# Reading a nanobody interface with a STAS domain

Our target is a STAS domain-containing protein from Micromonosporaceae: MSDRREVAAVVVVTESFDGVAVYRWERVISDAVAQRPQRLTVDLRDSPLIDATAIGVLLCAHRQMISDGGRMELCGPSARVRRILRLARLDHVFEIVEGQAVDTVQG

Our starting binder is a nanobody: EVQLVESGGGLVQPGRSLTLSCAASGSTISGYLMGWYRQAPGKQRELVAAIRGGTIFYADSVKGRFTISRDNAKNSIYLQMNSLRPEDTALYYCARLRGISDPPDYWGQGTQVTVSS

Predicted complex (target, then binder):
């Protein structure tokens, strides 16, 4: 399929990525992925917690981004979130960048 | 019914900055994907940046130099353009989008940005 990829997307999660909030952020992330950007950054700098359902959302987005010829990264997950990802053996699955994607996110 | 009015265009030197504004009337922008397009002479209109809720989109050619923002209280979006280059010369349009790849529902009339080399 055509890769319309001169576009980068940034999703800023502004609360804990757990519980009922996962429904809203799943929709936001799915919408961003559906636009087929070359890159998707999920910015977790203001999202202190993650649960198993949210990890599933990120994995689905990761797989879809790769299938579309793009890539996904996580920006600035907290130490707690990083530990959860490591215990789940996902620290090598997600590209994690340290947290200064500041000039690309306005809201 | 929805009207989008751009302002802030002008003639600037390379390396300088400019801020575009777009005021919407007739409908709230809250909840909609709003964005900026540009059309350079002899080229097709292209997406520059778009914003909805927690998601921002940038064309690769402007990422890191341009910043889109939204002020729901003023029913407005903005485009901060830094490190301007001659190739940024274009007519800049505010738009309400259905999706990044779809034609917008509404357009403004455009504001000209000219970067003299």
């Amino acid at each position: 399929m055509s890769d319309r990829r001169e576009v980068a997307a940034v999703v800023v999660v502004t609360e804990s990525f757990d519980g009922v909030a996962v429904y809203r952020w799943e929709r936001v992330i799915s919408d961003a992925v559906a636009q087929r950007p070359q890159r998707l950054t999920v910015d977790l700098r203001d999202s202190p917690l993650i649960d198993a359902t949210a990890i599933g959302v990120l994995l689905c987005a990761h797989r879809q981004m790769i299938s579309d010829g793009g890539r996904m990264e996580l920006c600035g997950p907290s130490a707690r979130v990083r530990r959860i990802l490591r215990l789940a053996r996902l620290d090598h699955v997600f590209e994690i960048v340290e947290g200064q994607a500041v000039d690309t996110v306005q809201g | 019914e929805v009207q989008l009015v751009e302002s802030g265009g002008g003639l600037v030197q390379p390396g300088r900055s400019l801020t575009l504004s777009c005021a919407a009337s007739g409908s709230t922008i809250s909840g909609y994907l709003m964005g900026w397009y540009r059309q350079a002479p002899g080229k097709q209109r292209e997406l520059v940046a778009a914003i909805r809720g927690g998601t921002i989109f940038y064309a690769d050619s402007v990422k890191g130099r341009f910043t889109i923002s939204r002020d729901n209280a003023k029913n407005s979006i903005y485009l901060q353009m830094n490190s301007l280059r001659p190739e940024d010369t274009a007519l800049y349009y505010c738009a309400r989008l259905r999706g990044i790849s779809d034609p917008p529902d509404y357009w403004g009339q455009g504001t000209q940005v000219t970067v003299s080399s």

The site is a target strand and its neighbouring helix. Numbering each chain sequentially, binder G54, I56 and Y58 in CDR2 and framework D60 form backbone hydrogen bonds with target V12, V10, A8 and E6, respectively. Binder I100 in CDR3 meets target Q35 on the helix. All structures and binding changes here are computed, not measured. Each mutant is built on the baseline, the best design so far, and compared with it.

## I51->Y + G54->V

Does this pair cost us any binding? Yes, the predicted loss is large. Binder I51 has no stable target contact, while G54 bonds to the backbone of target V12. The mutant cannot be placed reliably. Added bulk may distort the loop, but we cannot separate the two substitutions.

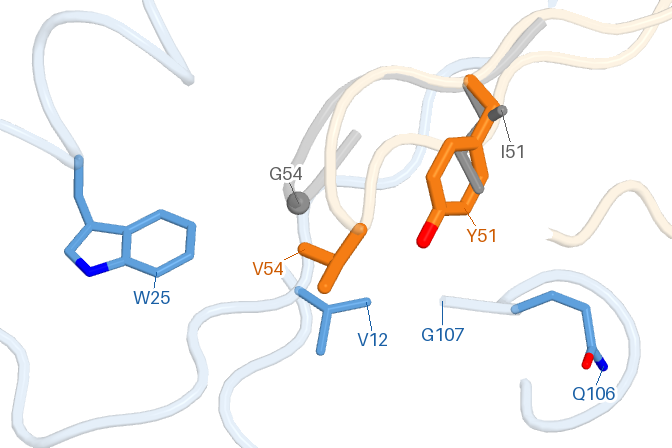
I51->Y + G54->V on the baseline pose near target V12, W25 and Q106, with old side chains gray, new ones orange and target residues blue. Here and below, any dashes link polar atoms that lie close in one sampled model; the discussion ignores those that don't recur across predictions.

## Y58->N + G99->P

Would we regret ordering this mutant? Probably, since modelled binding is far worse. Binder Y58 pairs with target A8 and rests against T104, while binder G99 grazes target Q35. Afterwards, no convincing complex emerges. Asparagine may support the strand poorly, or proline may bend CDR3.

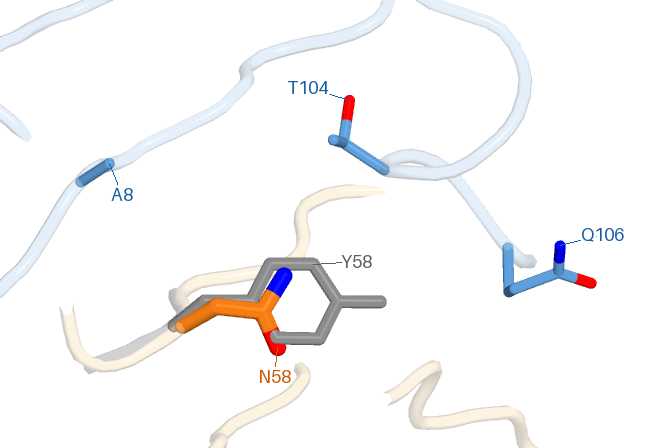
Y58->N on the baseline pose, beside target A8, T104 and Q106.

## I56->L + I100->V

Do these substitutions weaken or strengthen the association? They are predicted to strengthen it. Binder L56 keeps the backbone bond to target V10, its side chain meeting D103 instead of V105. The shorter binder V100 keeps its backbone bond to target Q35 but loses the packing there.

Binder R52 also loses its salt bridge to target D31, and binder F57 its contact with target A32, so the contacts do not readily explain the gain. Both substitutions enter the baseline.

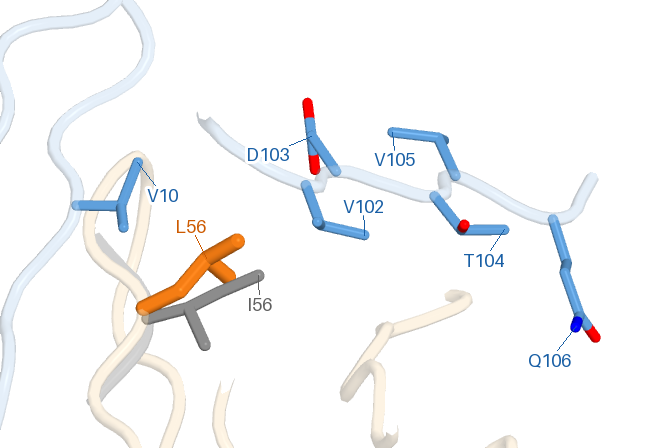
I56->L beside target V10, D103 and V105.

## R52->K + T55->I

Is there a price for this pair? No, it gains predicted binding. Neither arginine nor lysine at binder position 52 holds a steady contact. Binder T55 touches target V11 and A32, and isoleucine extends that reach to V28 and D31. A larger nonpolar side chain plausibly fills the space between strand and helix better, though its effect is not isolated. We carry both forward.

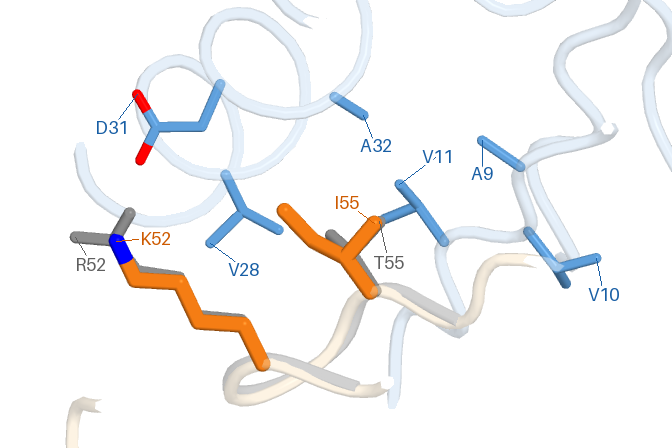
R52->K + T55->I with target V11, V28, D31 and A32.

## V100->E + S101->D

Is this an order we would regret? Probably, as computed binding falls sharply. Binder V100 hydrogen-bonds through its backbone to target R5 and Q35, whereas E100 bonds and packs with Q35 alone. Binder position 101 loses its faint contact with target R5. A new salt bridge between binder K63 and target E73 does not compensate. Perhaps the acidic groups are costly to bring out of water here.

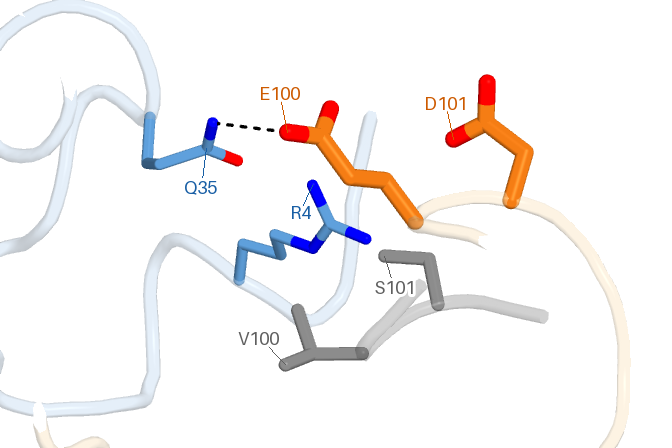
V100->E + S101->D near target R4 and Q35, with the old binder laid onto the new pose.

## G54->P

Does proline loosen or tighten the association? It tightens it in the model. In the current baseline, binder G54 only brushes target V10, V11, V12 and V28. Proline restores the backbone bond to V12 and sets its ring against target W25 and V28. It probably supplies nonpolar surface while holding the loop in a suitable shape. P54 joins the baseline.

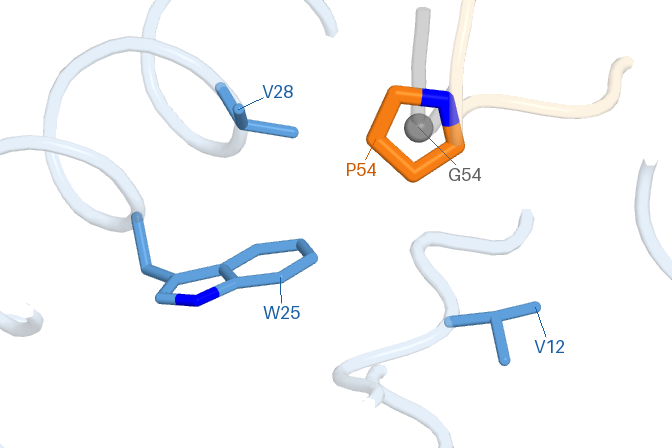
G54->P with target V12, W25 and V28.

## R98->T

Does removing this arginine cost anything? No, predicted binding holds about level. Binder R98 scarcely reaches target Q35, and threonine makes no lasting contact, suggesting that this side chain contributes little. The baseline keeps R98.

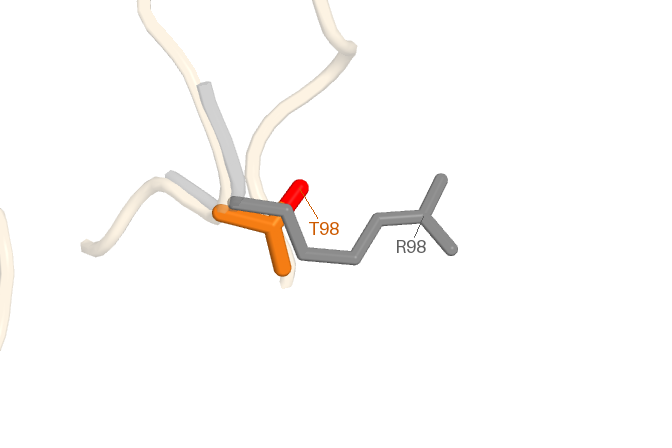
R98->T, with no target residue close enough to draw.

## L56->I + S101->T

Would we be sorry to order these? Probably, because expected binding gets worse. Binder position 56 retains its backbone bond to target V10, and T101 packs against target R4, which serine only skims. These contacts leave the decline unexplained, and we keep neither substitution.

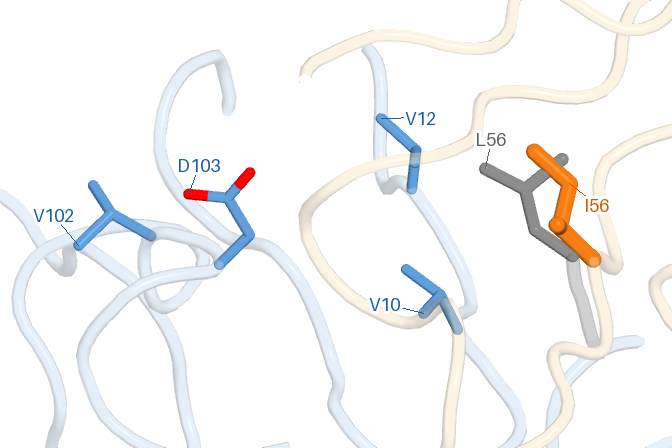
L56->I near target V10, V12 and D103.

## F57->P + Y58->V

Is the association weaker or stronger with this pair? Much weaker, by prediction. Binder F57 lies against target A9 and Q35, and binder Y58 pairs with target A8, but the mutant finds no dependable pose. Proline lacks a backbone NH and fits poorly within strands, so it may disrupt the pairing, although both aromatic rings also disappear.

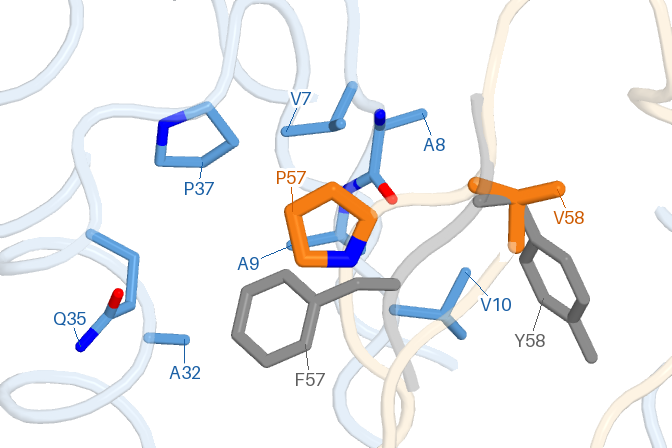
F57->P + Y58->V on the baseline pose, near target A8, A9 and Q35.

## F57->L + Y58->L

Do two leucines cost us binding? Yes, the model predicts a loss. Binder L57 still meets target A9 and Q35, and binder L58 still pairs with target A8, but binder I55 loses touch with target V11. One or both rings may help seat the whole segment, and both stay in the baseline.

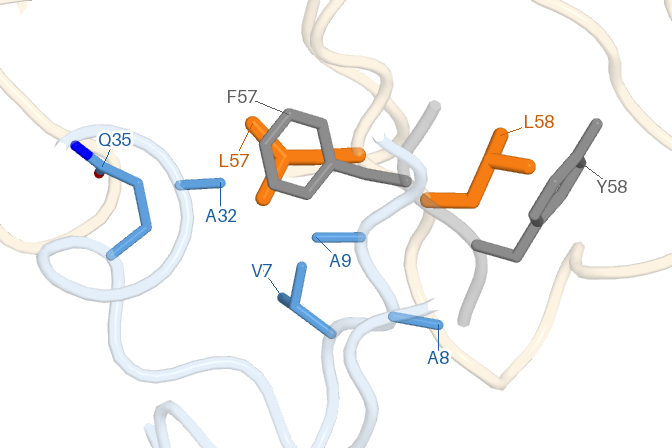
F57->L + Y58->L beside target A8, A9 and Q35.

## G53->L

Would ordering this leucine bring regret? Probably, as predicted binding drops. Binder position 53 has no persistent target contact before or after, so contacts offer no explanation. Glycine may allow a turn that leucine strains.

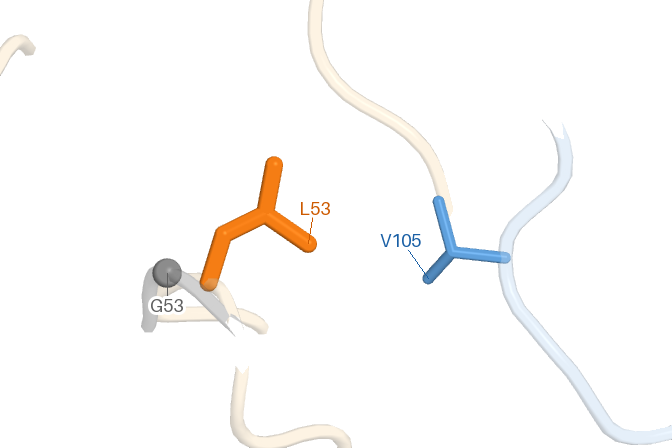
G53->L with target V105.

## I55->K

Does lysine weaken or strengthen the association? It greatly weakens it in the calculation. Binder I55 nestles among target V11, V28, D31 and A32, while the mutant has no trustworthy placement. Despite the nearby aspartate, burying a charge in this mostly nonpolar patch is likely expensive.

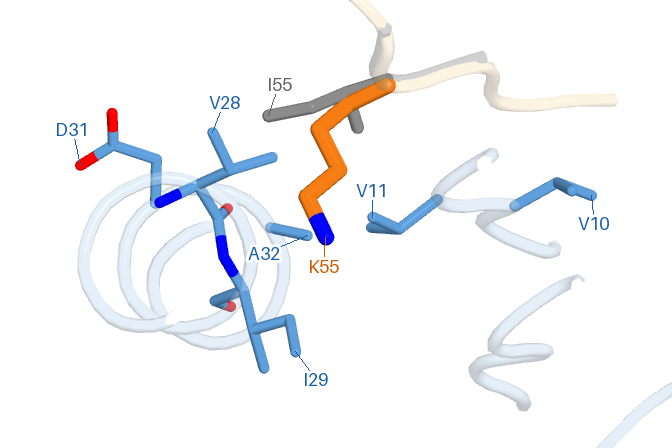
I55->K on the baseline pose, among target V11, V28, D31 and A32.

## R98->N + V100->E

Do we give up anything here? Yes, a great deal of predicted binding. Binder position 98 loses its light touch on target Q35, and the pose shifts, with binder position 100 bonding to the backbone of target M1 instead of to Q35. Both mutants containing E100 fare badly, which casts suspicion on glutamate without isolating it.

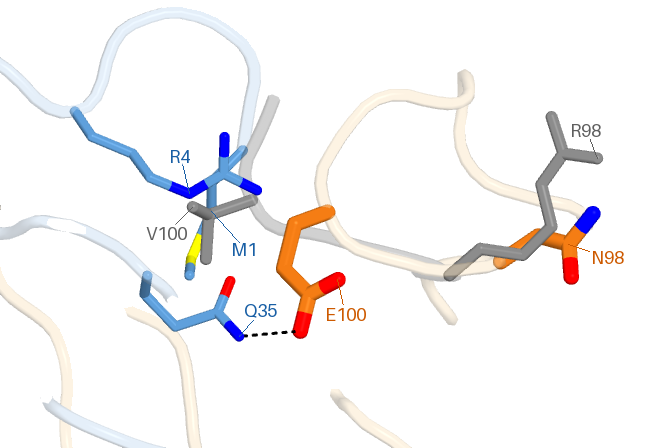
R98->N + V100->E near target M1, R4 and Q35, with the old binder laid onto the new pose.

## I51->Y + L56->V

Might we regret this order? Probably, for modelled binding declines. Unlike I51, binder Y51 grazes the target's tail at V105, Q106 and G107. Binder V56 keeps the bond to target V10 and adds packing on V105, but binder P54 loses its bond to target V12. That frayed pairing may outweigh the new contacts.

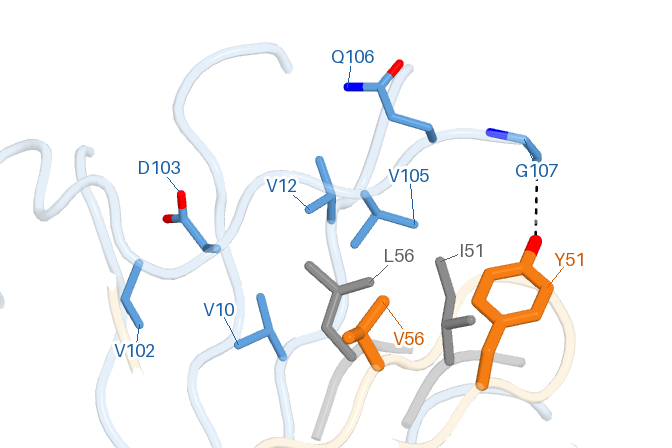
I51->Y + L56->V with target V10, V12, V105 and Q106.

## V100->I

Does the extra carbon weaken or strengthen the association? Neither appreciably, the model says. Binder I100 preserves the backbone bond to target Q35 and adds packing against V7 and Q35, apparently to little benefit. V100 stays.

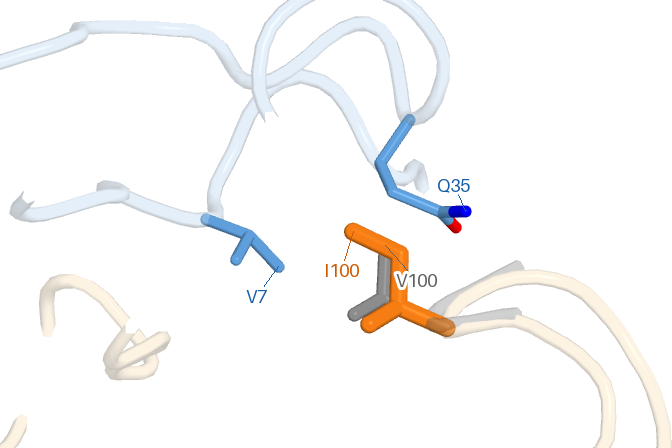
V100->I beside target V7 and Q35.

## K52->R + F57->Y

Does this mutant carry a cost? No, computed binding is about unchanged. Binder K52 only just reaches target D31, and arginine makes no stable contact. Binder Y57 meets target A9 and Q35 as phenylalanine does, suggesting that either ring serves. The baseline stands.

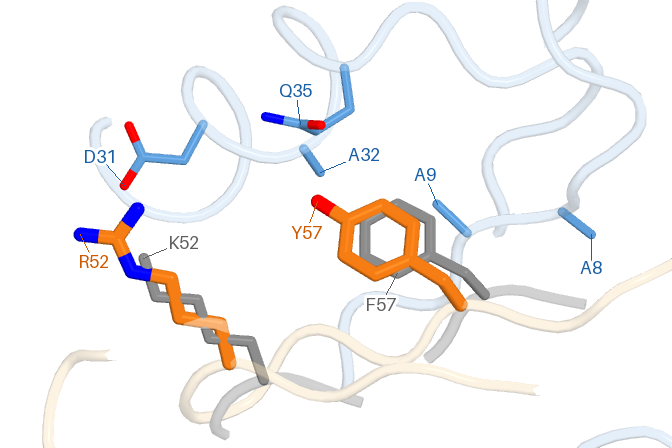
K52->R + F57->Y with target A9, D31 and Q35.

## What does this target want?

The best design carries R52->K + G54->P + T55->I + I56->L + I100->V. It has a confidently modelled interface and is predicted to bind far better than the start.

Its sequence is: EVQLVESGGGLVQPGRSLTLSCAASGSTISGYLMGWYRQAPGKQRELVAAIKGPILFYADSVKGRFTISRDNAKNSIYLQMNSLRPEDTALYYCARLRGVSDPPDYWGQGTQVTVSS

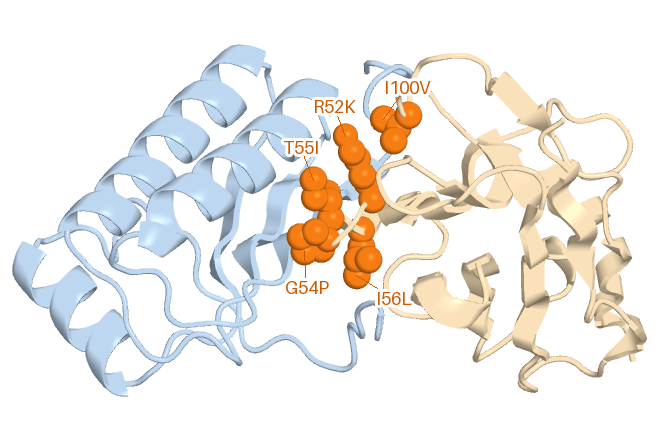
The final complex, with the target pale blue, the binder pale orange and the substituted side chains as orange spheres.

The predictions favor a binder that pairs its backbone with the target strand, joining binder positions 54, 56, 58 and 60 to target V12, V10, A8 and E6. They favor proline at 54 against target W25 and V28, and nonpolar isoleucine at 55 between strand and helix. On the evidence of paired substitutions, they also prefer leucine at 56, phenylalanine or tyrosine at 57, and tyrosine at 58. At binder position 100, either valine or isoleucine supports the backbone bond to target Q35.

The same predictions advise against leucine in place of binder G53 and lysine at 55. With less certain attribution, they disfavor tyrosine at 51, valine at 54, proline at 57 and acidic residues at 100 and 101. Extra contacts alone do not ensure better predicted binding, so look first at whether the strand pairing and its neighbouring nonpolar packing survive.